User: A glutamine on one helix of my target, a death-on-curing family toxin of a type II toxin-antitoxin system from an uncultured Fretibacterium, faces a nanobody's CDR2.

The target: MSSQGIEWLDEEAILDAVLLLQEQYAGDPIGIINLNPIGYVANLAAVSHYYGSDILALAAVIGRSIIQGHPLQDGNKRLGILLMTLFLSENGLRLQASEKEIAETALSLARGTLDFNGLRSWLEAHTCREKIFSEEEG

The starting nanobody: EVQLQASGGGLVQPGGSLRLSCAASGITFGPYLMSWYRQAPGKQREVVATINSFGDTNYQDSVEGRFTISRDMAKNTVYLQMNSLKPEDTAVYFCNAKVLGRRLYEYWGQGTQVTVSS

The predicted pose of the binder on its target:
Amino acid sequence: MSSQGIEWLDEEAILDAVLLLQEQYAGDPIGIINLNPIGYVANLAAVSHYYGSDILALAAVIGRSIIQGHPLQDGNKRLGILLMTLFLSENGLRLQASEKEIAETALSLARGTLDFNGLRSWLEAHTCREKIFSEEEG
Amino acid sequence: EVQLQASGGGLVQPGGSLRLSCAASGITFGPYLMSWYRQAPGKQREVVATINSFGDTNYQDSVEGRFTISRDMAKNTVYLQMNSLKPEDTAVYFCNAKVLGRRLYEYWGQGTQVTVSS
């Protein structure tokens, strides 16, 4: 039984996401230059009571921490989007937005023109509950 | 579970075109990387083209400009459009998916034979 009902990202999942991004880069490696945002996201459960069970708020914290915390030399916007998408998916939600909308939102977050509350509101408008057809089928 | 079904191979003359399809089922909404690989007799399997969940694409140098990878999100299908085919493109082509979930899982489709001969 999933304790407390939230599926958290651990460090291995975050590093797997970095590896997935790296496979797209043919030349320069994606380098981790700051482990602190990764460590923060990997231990988000320790501060989860501040957000209750607000999955959208938690996803927003994840995305902001990665995009603004800059753990990678390159690819931070994509990593933030990847981890938000993964966290939402593991918790029964699906991000529904065009590639253009996602890119614009990530850029605004990186530039600081979109704050935490704005990101949470954007996620609320672009997230739906994933239909559950039975895990035995999938 | 993710299942991949590749199709569209065949025999074609040099300069011709083929379109390979890879229909994916069991992919839940999350990050992934879809790829086409190929393996010619006596050679190692090699990556030909990739497309990620952001729509970014990459190509092996020998096929860039001739091959195009694309995705139809409504059909959950990845395509490889192969134009200006050469005898050197003869190989078994495989689709591959890396799917990020609780772990990073890798899945392979069945191969489809592409033969380019005069």
């Amino acid at each position: 039984m999933s304790s407390q009902g939230i599926e958290w990202l651990d460090e291995e999942a975050i590093l797997d996401a970095v590896l997935l991004l790296q496979e797209q880069y043919a030349g320069d490696p994606i380098g981790i230059i700051n482990l602190n945002p990764i460590g923060y996201v990997a231990n988000l459960a320790a501060v989860s009571h501040y957000y209750g069970s607000d999955i959208l708020a938690l996803a927003a914290v994840i995305g902001r921490s990665i995009i603004q915390g800059h753990p990678l030399q390159d690819g931070n916007k994509r990593l933030g989007i990847l981890l938000m998408t993964l966290f939402l998916s593991e918790n029964g939600l699906r991000l529904q937005a065009s590639e253009k909308e996602i890119a614009e939102t990530a850029l605004s977050l990186a530039r600081g023109t979109l704050d935490f509350n704005g990101l949470r509101s954007w996620l609320e408008a672009h997230t739906c509950r994933e239909k559950i057809f039975s895990e035995e089928e999938g | 579970e993710v299942q991949l079904q590749a199709s569209g191979g065949g025999l074609v003359q040099p300069g011709g075109s083929l379109r390979l399809s890879c229909a994916a089922s069991g992919i839940t909404f999350g990050p992934y990387l879809m790829s086409w690989y190929r393996q010619a007799p006596g050679k190692q399997r090699e990556v030909v083209a990739t497309i990620n969940s952001f729509g970014d694409t990459n190509y092996q140098d020998s096929v860039e400009g001739r091959f195009t990878i694309s995705r139809d999100m409504a059909k959950n299908t990845v395509y490889l459009q192969m134009n200006s085919l050469k005898p050197e493109d003869t190989a078994v082509y495989f689709c591959n998916a890396k799917v990020l979930g609780r772990r990073l899982y890798e899945y392979w489709g069945q191969g489809t034979q592409v033969t380019v001969s005069s």

How do they meet?

Reply: That glutamine is Q24, numbering each chain sequentially. CDR1 and CDR3 lie mostly against nearby helical residues. All structures and outcomes here are computational predictions, and none comes from an assay.

User: What does the nanobody swap pair Y32→F/L100→I do?

Reply: In CDR1, Y32 grazes target L20, while L100 in CDR3 rests against target D16, A17 and L86. The mutant scores far below the starting design, our baseline. No reliable pose emerges, and neither swap can be singled out.

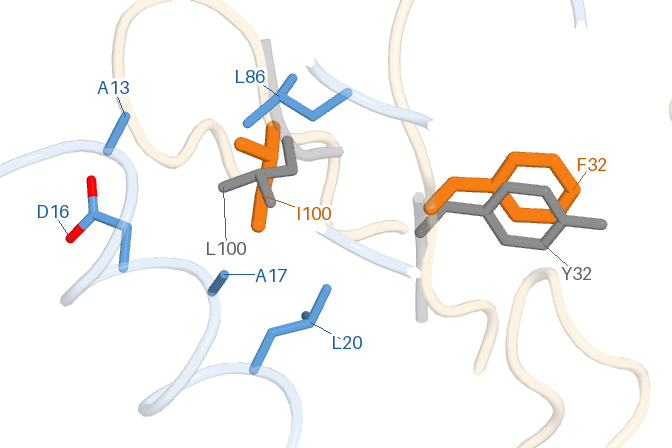
Y32→F/L100→I near target D16, A17, L20 and L86, with old side chains gray, new ones orange and target residues blue. Here and below, any dashes link polar atoms that lie close in one sampled model; some don't hold up in repeat predictions, and the text doesn't count them.

User: And G55→M/K98→L?

Reply: G55 in CDR2 brushes target E99, and K98 in CDR3 forms a salt bridge with target E23. Predicted affinity decreases sharply, and the placement is uncertain. Losing the charge pair or crowding the glycine's position could be responsible.

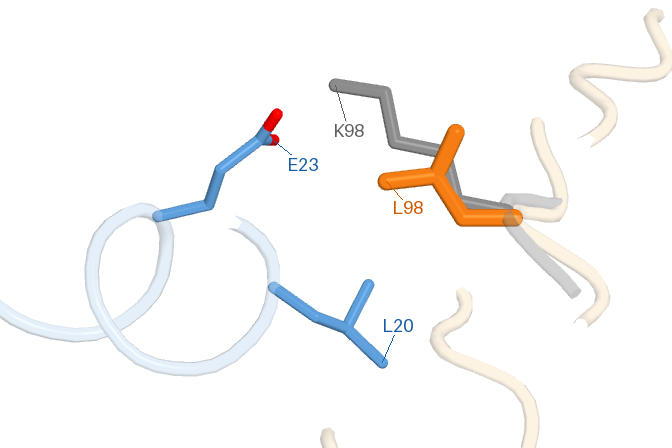
K98→L laid onto the earlier pose, beside target L20 and E23.

User: What about L33→Y?

Reply: This CDR1 leucine lies against target L20 and E23. The mutant is expected to be a weaker binder. Tyrosine keeps L20 but trades E23 for Q24, so the ring may suit this space less well.

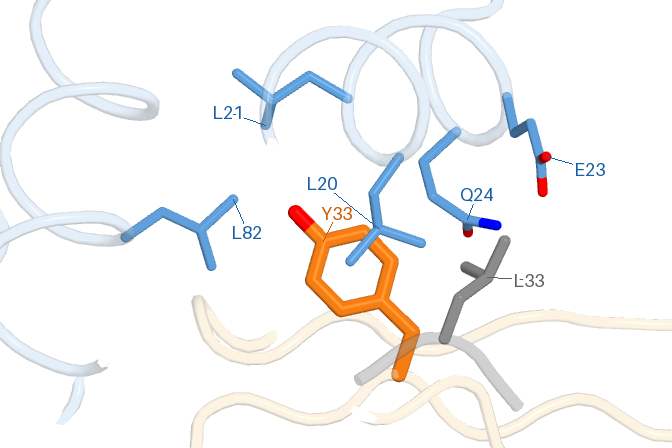
L33→Y among target L20, E23 and Q24.

User: How does G55→K/N58→H fare?

Reply: G55 skims target E99, and N58, also in CDR2, hydrogen-bonds to the backbone of target Q24. The pair scores far below the baseline. Without a dependable pose, the cause stays open.

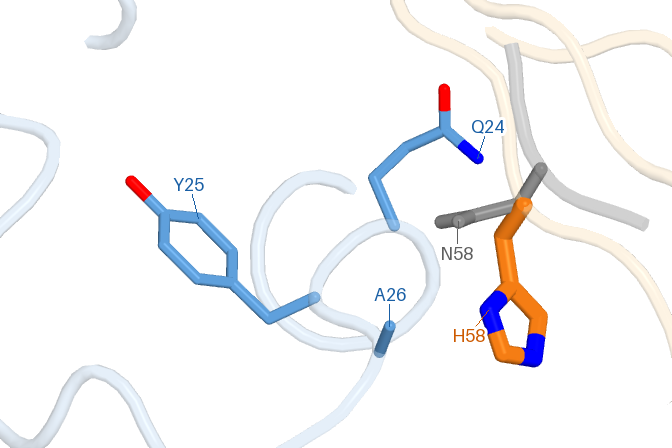
N58→H beside target Q24, Y25 and A26.

User: And N52→D alone?

Reply: N52 in CDR2 leans on target Q24. Predicted affinity decreases steeply, leaving no trustworthy pose. Aspartate has much the same shape, which suggests that the added charge or the lost amide donor matters.

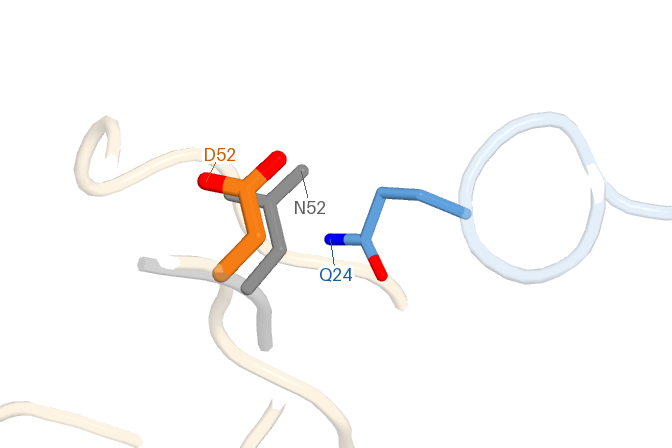
N52→D next to target Q24.

User: What happens with T50→I?

Reply: T50 in CDR2 hydrogen-bonds to target Q24. The mutant scores below the baseline. Isoleucine only grazes E23 and Q24, and binder R103 stops packing against target E12. A small polar group probably suits the glutamine better.

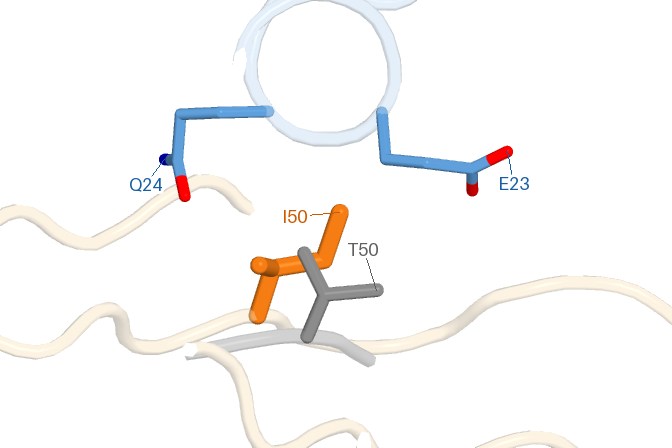
T50→I near target E23 and Q24.

User: How about L33→M?

Reply: Again the leucine starts against target L20 and E23. This mutant is expected to be a weaker binder. Methionine keeps both and adds Q24, so the contacts don't explain the result. With tyrosine also behind, leucine's compact shape may be what fits.

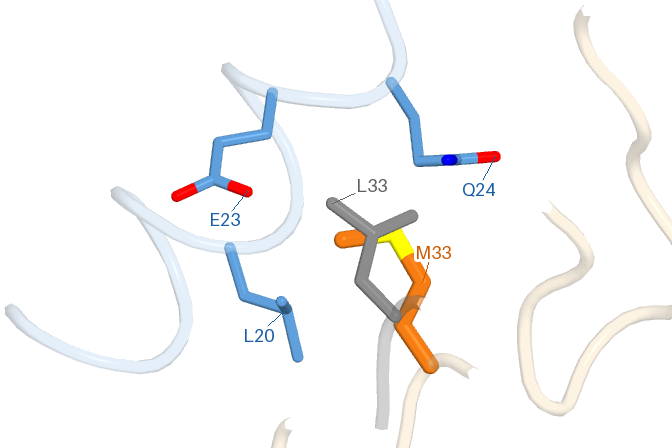
L33→M with target L20, E23 and Q24.

User: And F29→D?

Reply: F29 in CDR1 rests on target R94 and E130. Predicted affinity increases, making this the baseline. Aspartate forms a salt bridge with R94, perhaps outweighing the like charge of E130. Elsewhere, binder N52 gains a hydrogen bond to Q24 as T50 loses its own, so the benefit may be partly indirect.

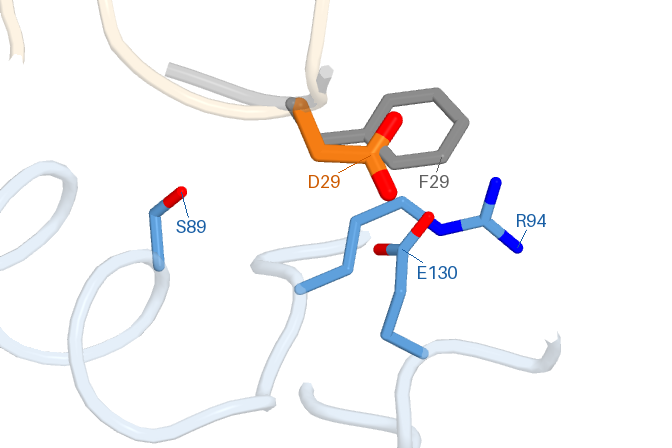
F29→D near target S89, R94 and E130.

User: What does D56→G do on that background?

Reply: D56 in CDR2 makes a salt bridge with target R78. The mutant scores above the baseline and replaces it. Glycine gives up the bridge but hydrogen-bonds to Q24 through its backbone, and binder F54 gains target T85. The loop may settle better without an acidic side chain here.

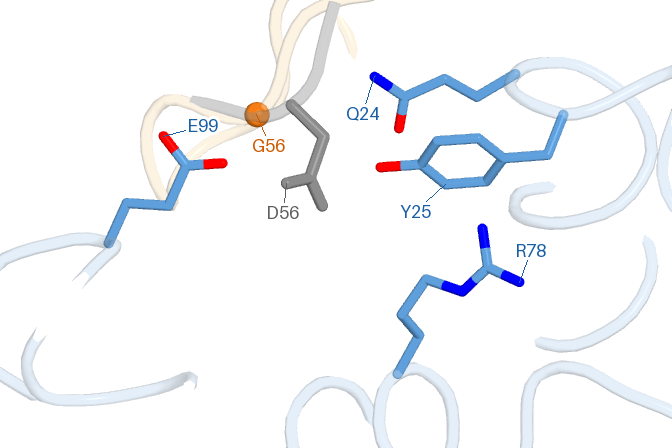
D56→G with target Q24, Y25, R78 and E99.

User: And L104→A?

Reply: L104 in CDR3 touches target D16 and L20, with a backbone hydrogen bond to D16. Predicted affinity decreases. Alanine holds no lasting contact, and although binder Y105 moves onto that helix, it apparently cannot make up for the leucine.

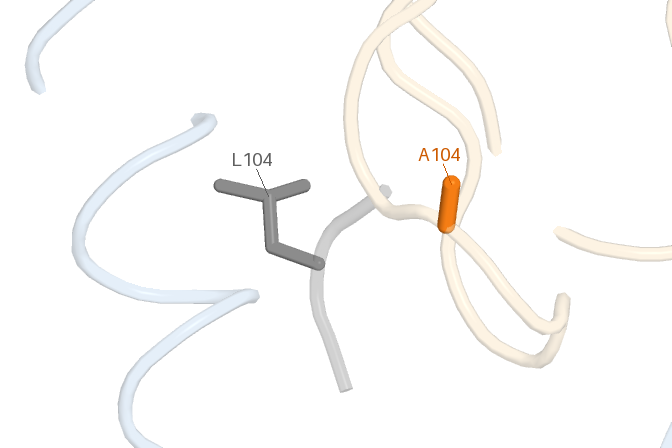
L104→A, with the old binder laid onto the new pose and no target residue close enough to draw.

User: What about D29→F/N52→Q?

Reply: D29 pairs with target R94, while N52 hydrogen-bonds to target Q24 and Y25. The mutant is expected to be a much weaker binder. F29 leaves R94 for a backbone hydrogen bond to target S89, and Q52 keeps Q24 but loses Y25. The longer amide may fit poorly, though the swaps aren't separated.

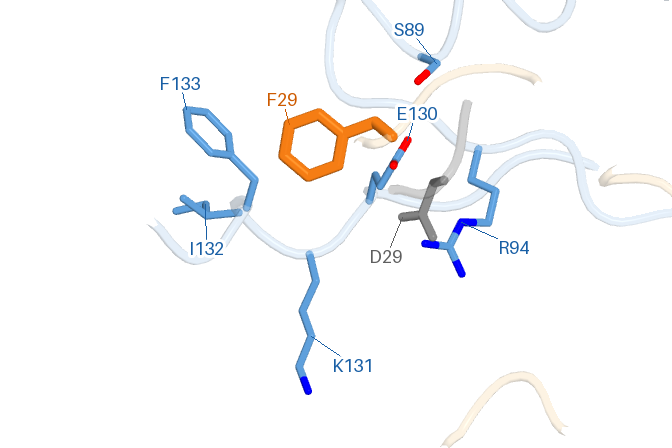
D29→F near target S89, R94 and E130.

User: How does F54→R fare?

Reply: F54 in CDR2 nestles among target I81, L82, T85 and I102. The mutant scores far below the baseline. Arginine abandons that largely hydrophobic patch for a salt bridge with target E99, seemingly a poor exchange.

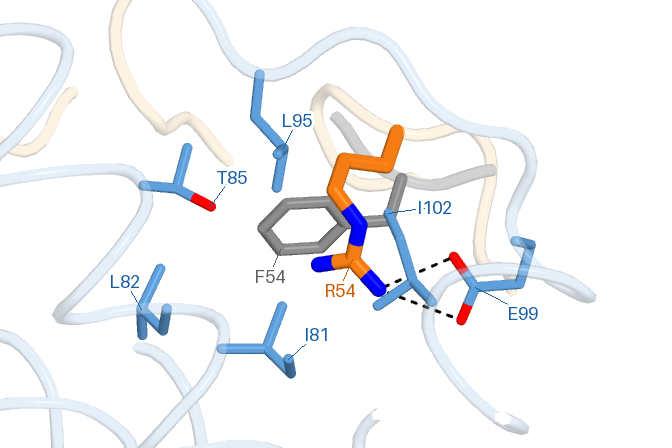
F54→R among target I81, L82, T85, E99 and I102.

User: And N52→E/G56→D?

Reply: N52 hydrogen-bonds to target Q24 and Y25, and G56's backbone to Q24. Predicted affinity decreases. D56 bonds to Y25, but E52 loses its hydrogen bonds and binder F54 slips off I81 and L82. Both new acids sit near target E99, so repulsion is plausible.

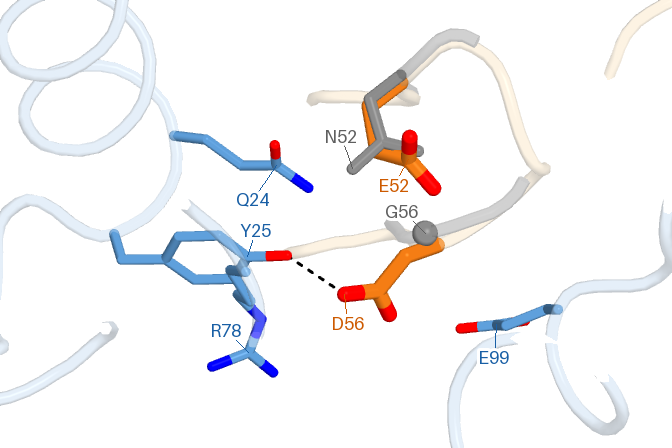
N52→E/G56→D with target Q24, Y25, R78 and E99.

User: What happens with F54→Y/L100→I?

Reply: F54 occupies the patch around target I81, and L100 touches target D16, A17, L20, L82 and L86. The pair scores far below the baseline. Y54 hydrogen-bonds to T85 but leaves I81 and L82, while I100 loses D16 and L82. Either the hydroxyl or the altered branching could disturb the fit.

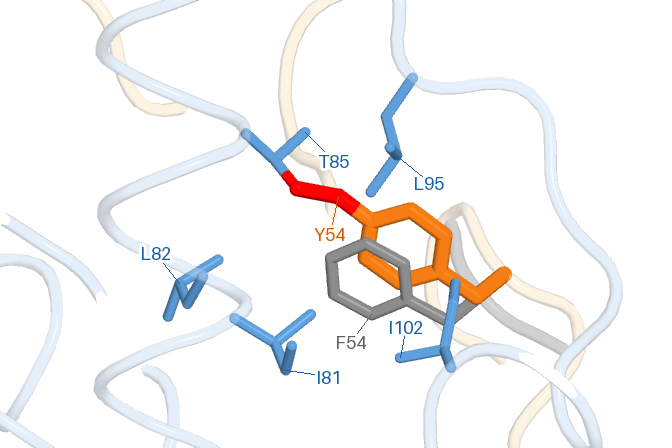
F54→Y among target I81, L82, T85, L95 and I102.

User: How about D29→F/N58→T?

Reply: D29 has its salt bridge with target R94, and N58 bonds to the backbone of target Q24. This mutant is expected to be a stronger binder and becomes the baseline. F29 lies on R94 and E130 again, while T58 keeps the hydrogen bond and also nestles against Q24 and Y25. That closer fit may help, but neither swap is tested alone on this background.

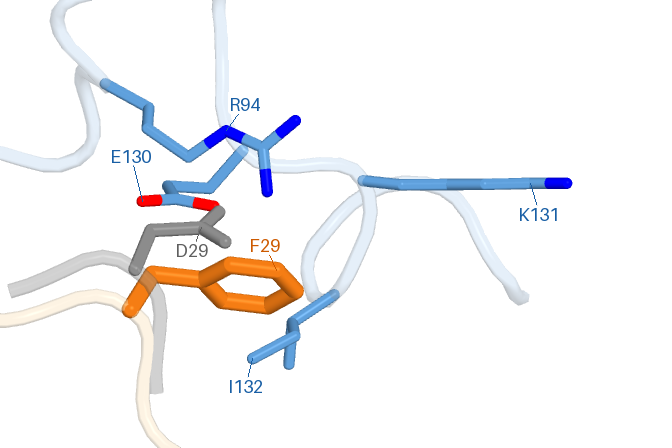
D29→F beside target R94 and E130.

User: And G55→E/L100→N?

Reply: G55 lightly contacts target E99, and L100 sits against target D16, A17, L82 and L86. Predicted affinity decreases greatly, with no credible pose. An acid near E99 and a polar amide among leucines are both plausible causes.

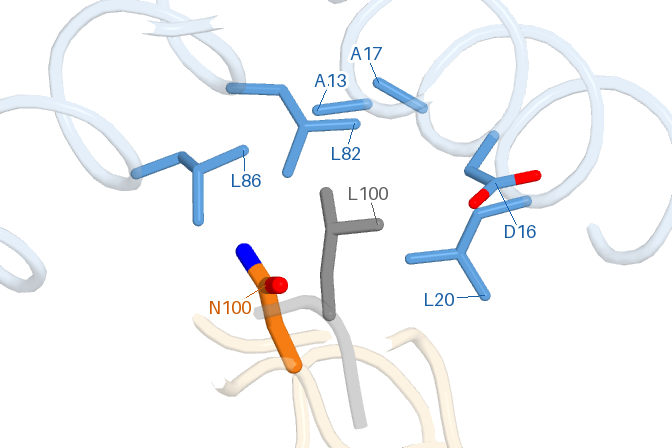
L100→N laid onto the earlier pose, near target D16, A17, L82 and L86.

User: Which design comes out best overall?

Reply: The one carrying D56→G/N58→T, with position 29 back at phenylalanine. It scores far above the start, and its interface is modelled with confidence.

Its sequence: EVQLQASGGGLVQPGGSLRLSCAASGITFGPYLMSWYRQAPGKQREVVATINSFGGTTYQDSVEGRFTISRDMAKNTVYLQMNSLKPEDTAVYFCNAKVLGRRLYEYWGQGTQVTVSS

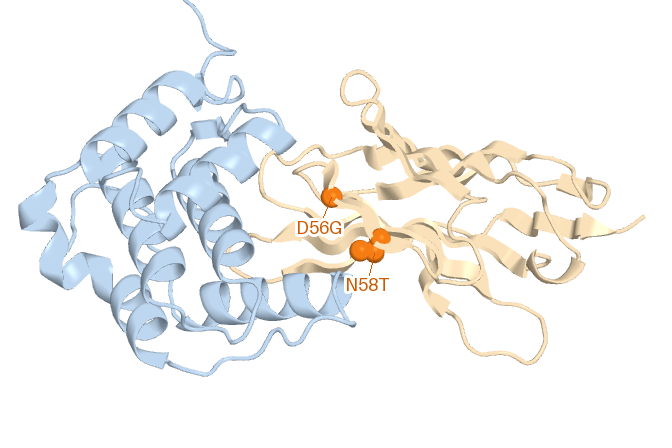
The final complex, target pale blue and binder pale orange, with side chains that differ from the start as orange spheres.

User: So what does this target want from a binder?

Reply: The predictions favor small hydrogen-bonding partners around target Q24 and Y25: binder T50, N52, T58 and the backbone of G56. They favor phenylalanine at binder 54 against target I81, L82 and T85, and leucines at 33, 100 and 104 along the helix running from target D16 to Q24. Binder K98 and R103 supply positive charge for target E23, D10 and E12, although their contributions are not isolated. Position 29, facing target R94, accommodates phenylalanine or aspartate depending on the background.

The predictions argue against acids at binder 52 and 56, arginine at 54, tyrosine or methionine at 33, isoleucine at 50 and alanine at 104. Every mutant altering G55 or L100 falls far behind, though always with a second swap, so both are tentatively best left alone. A new salt bridge looks like poor compensation for lost hydrophobic packing at position 54.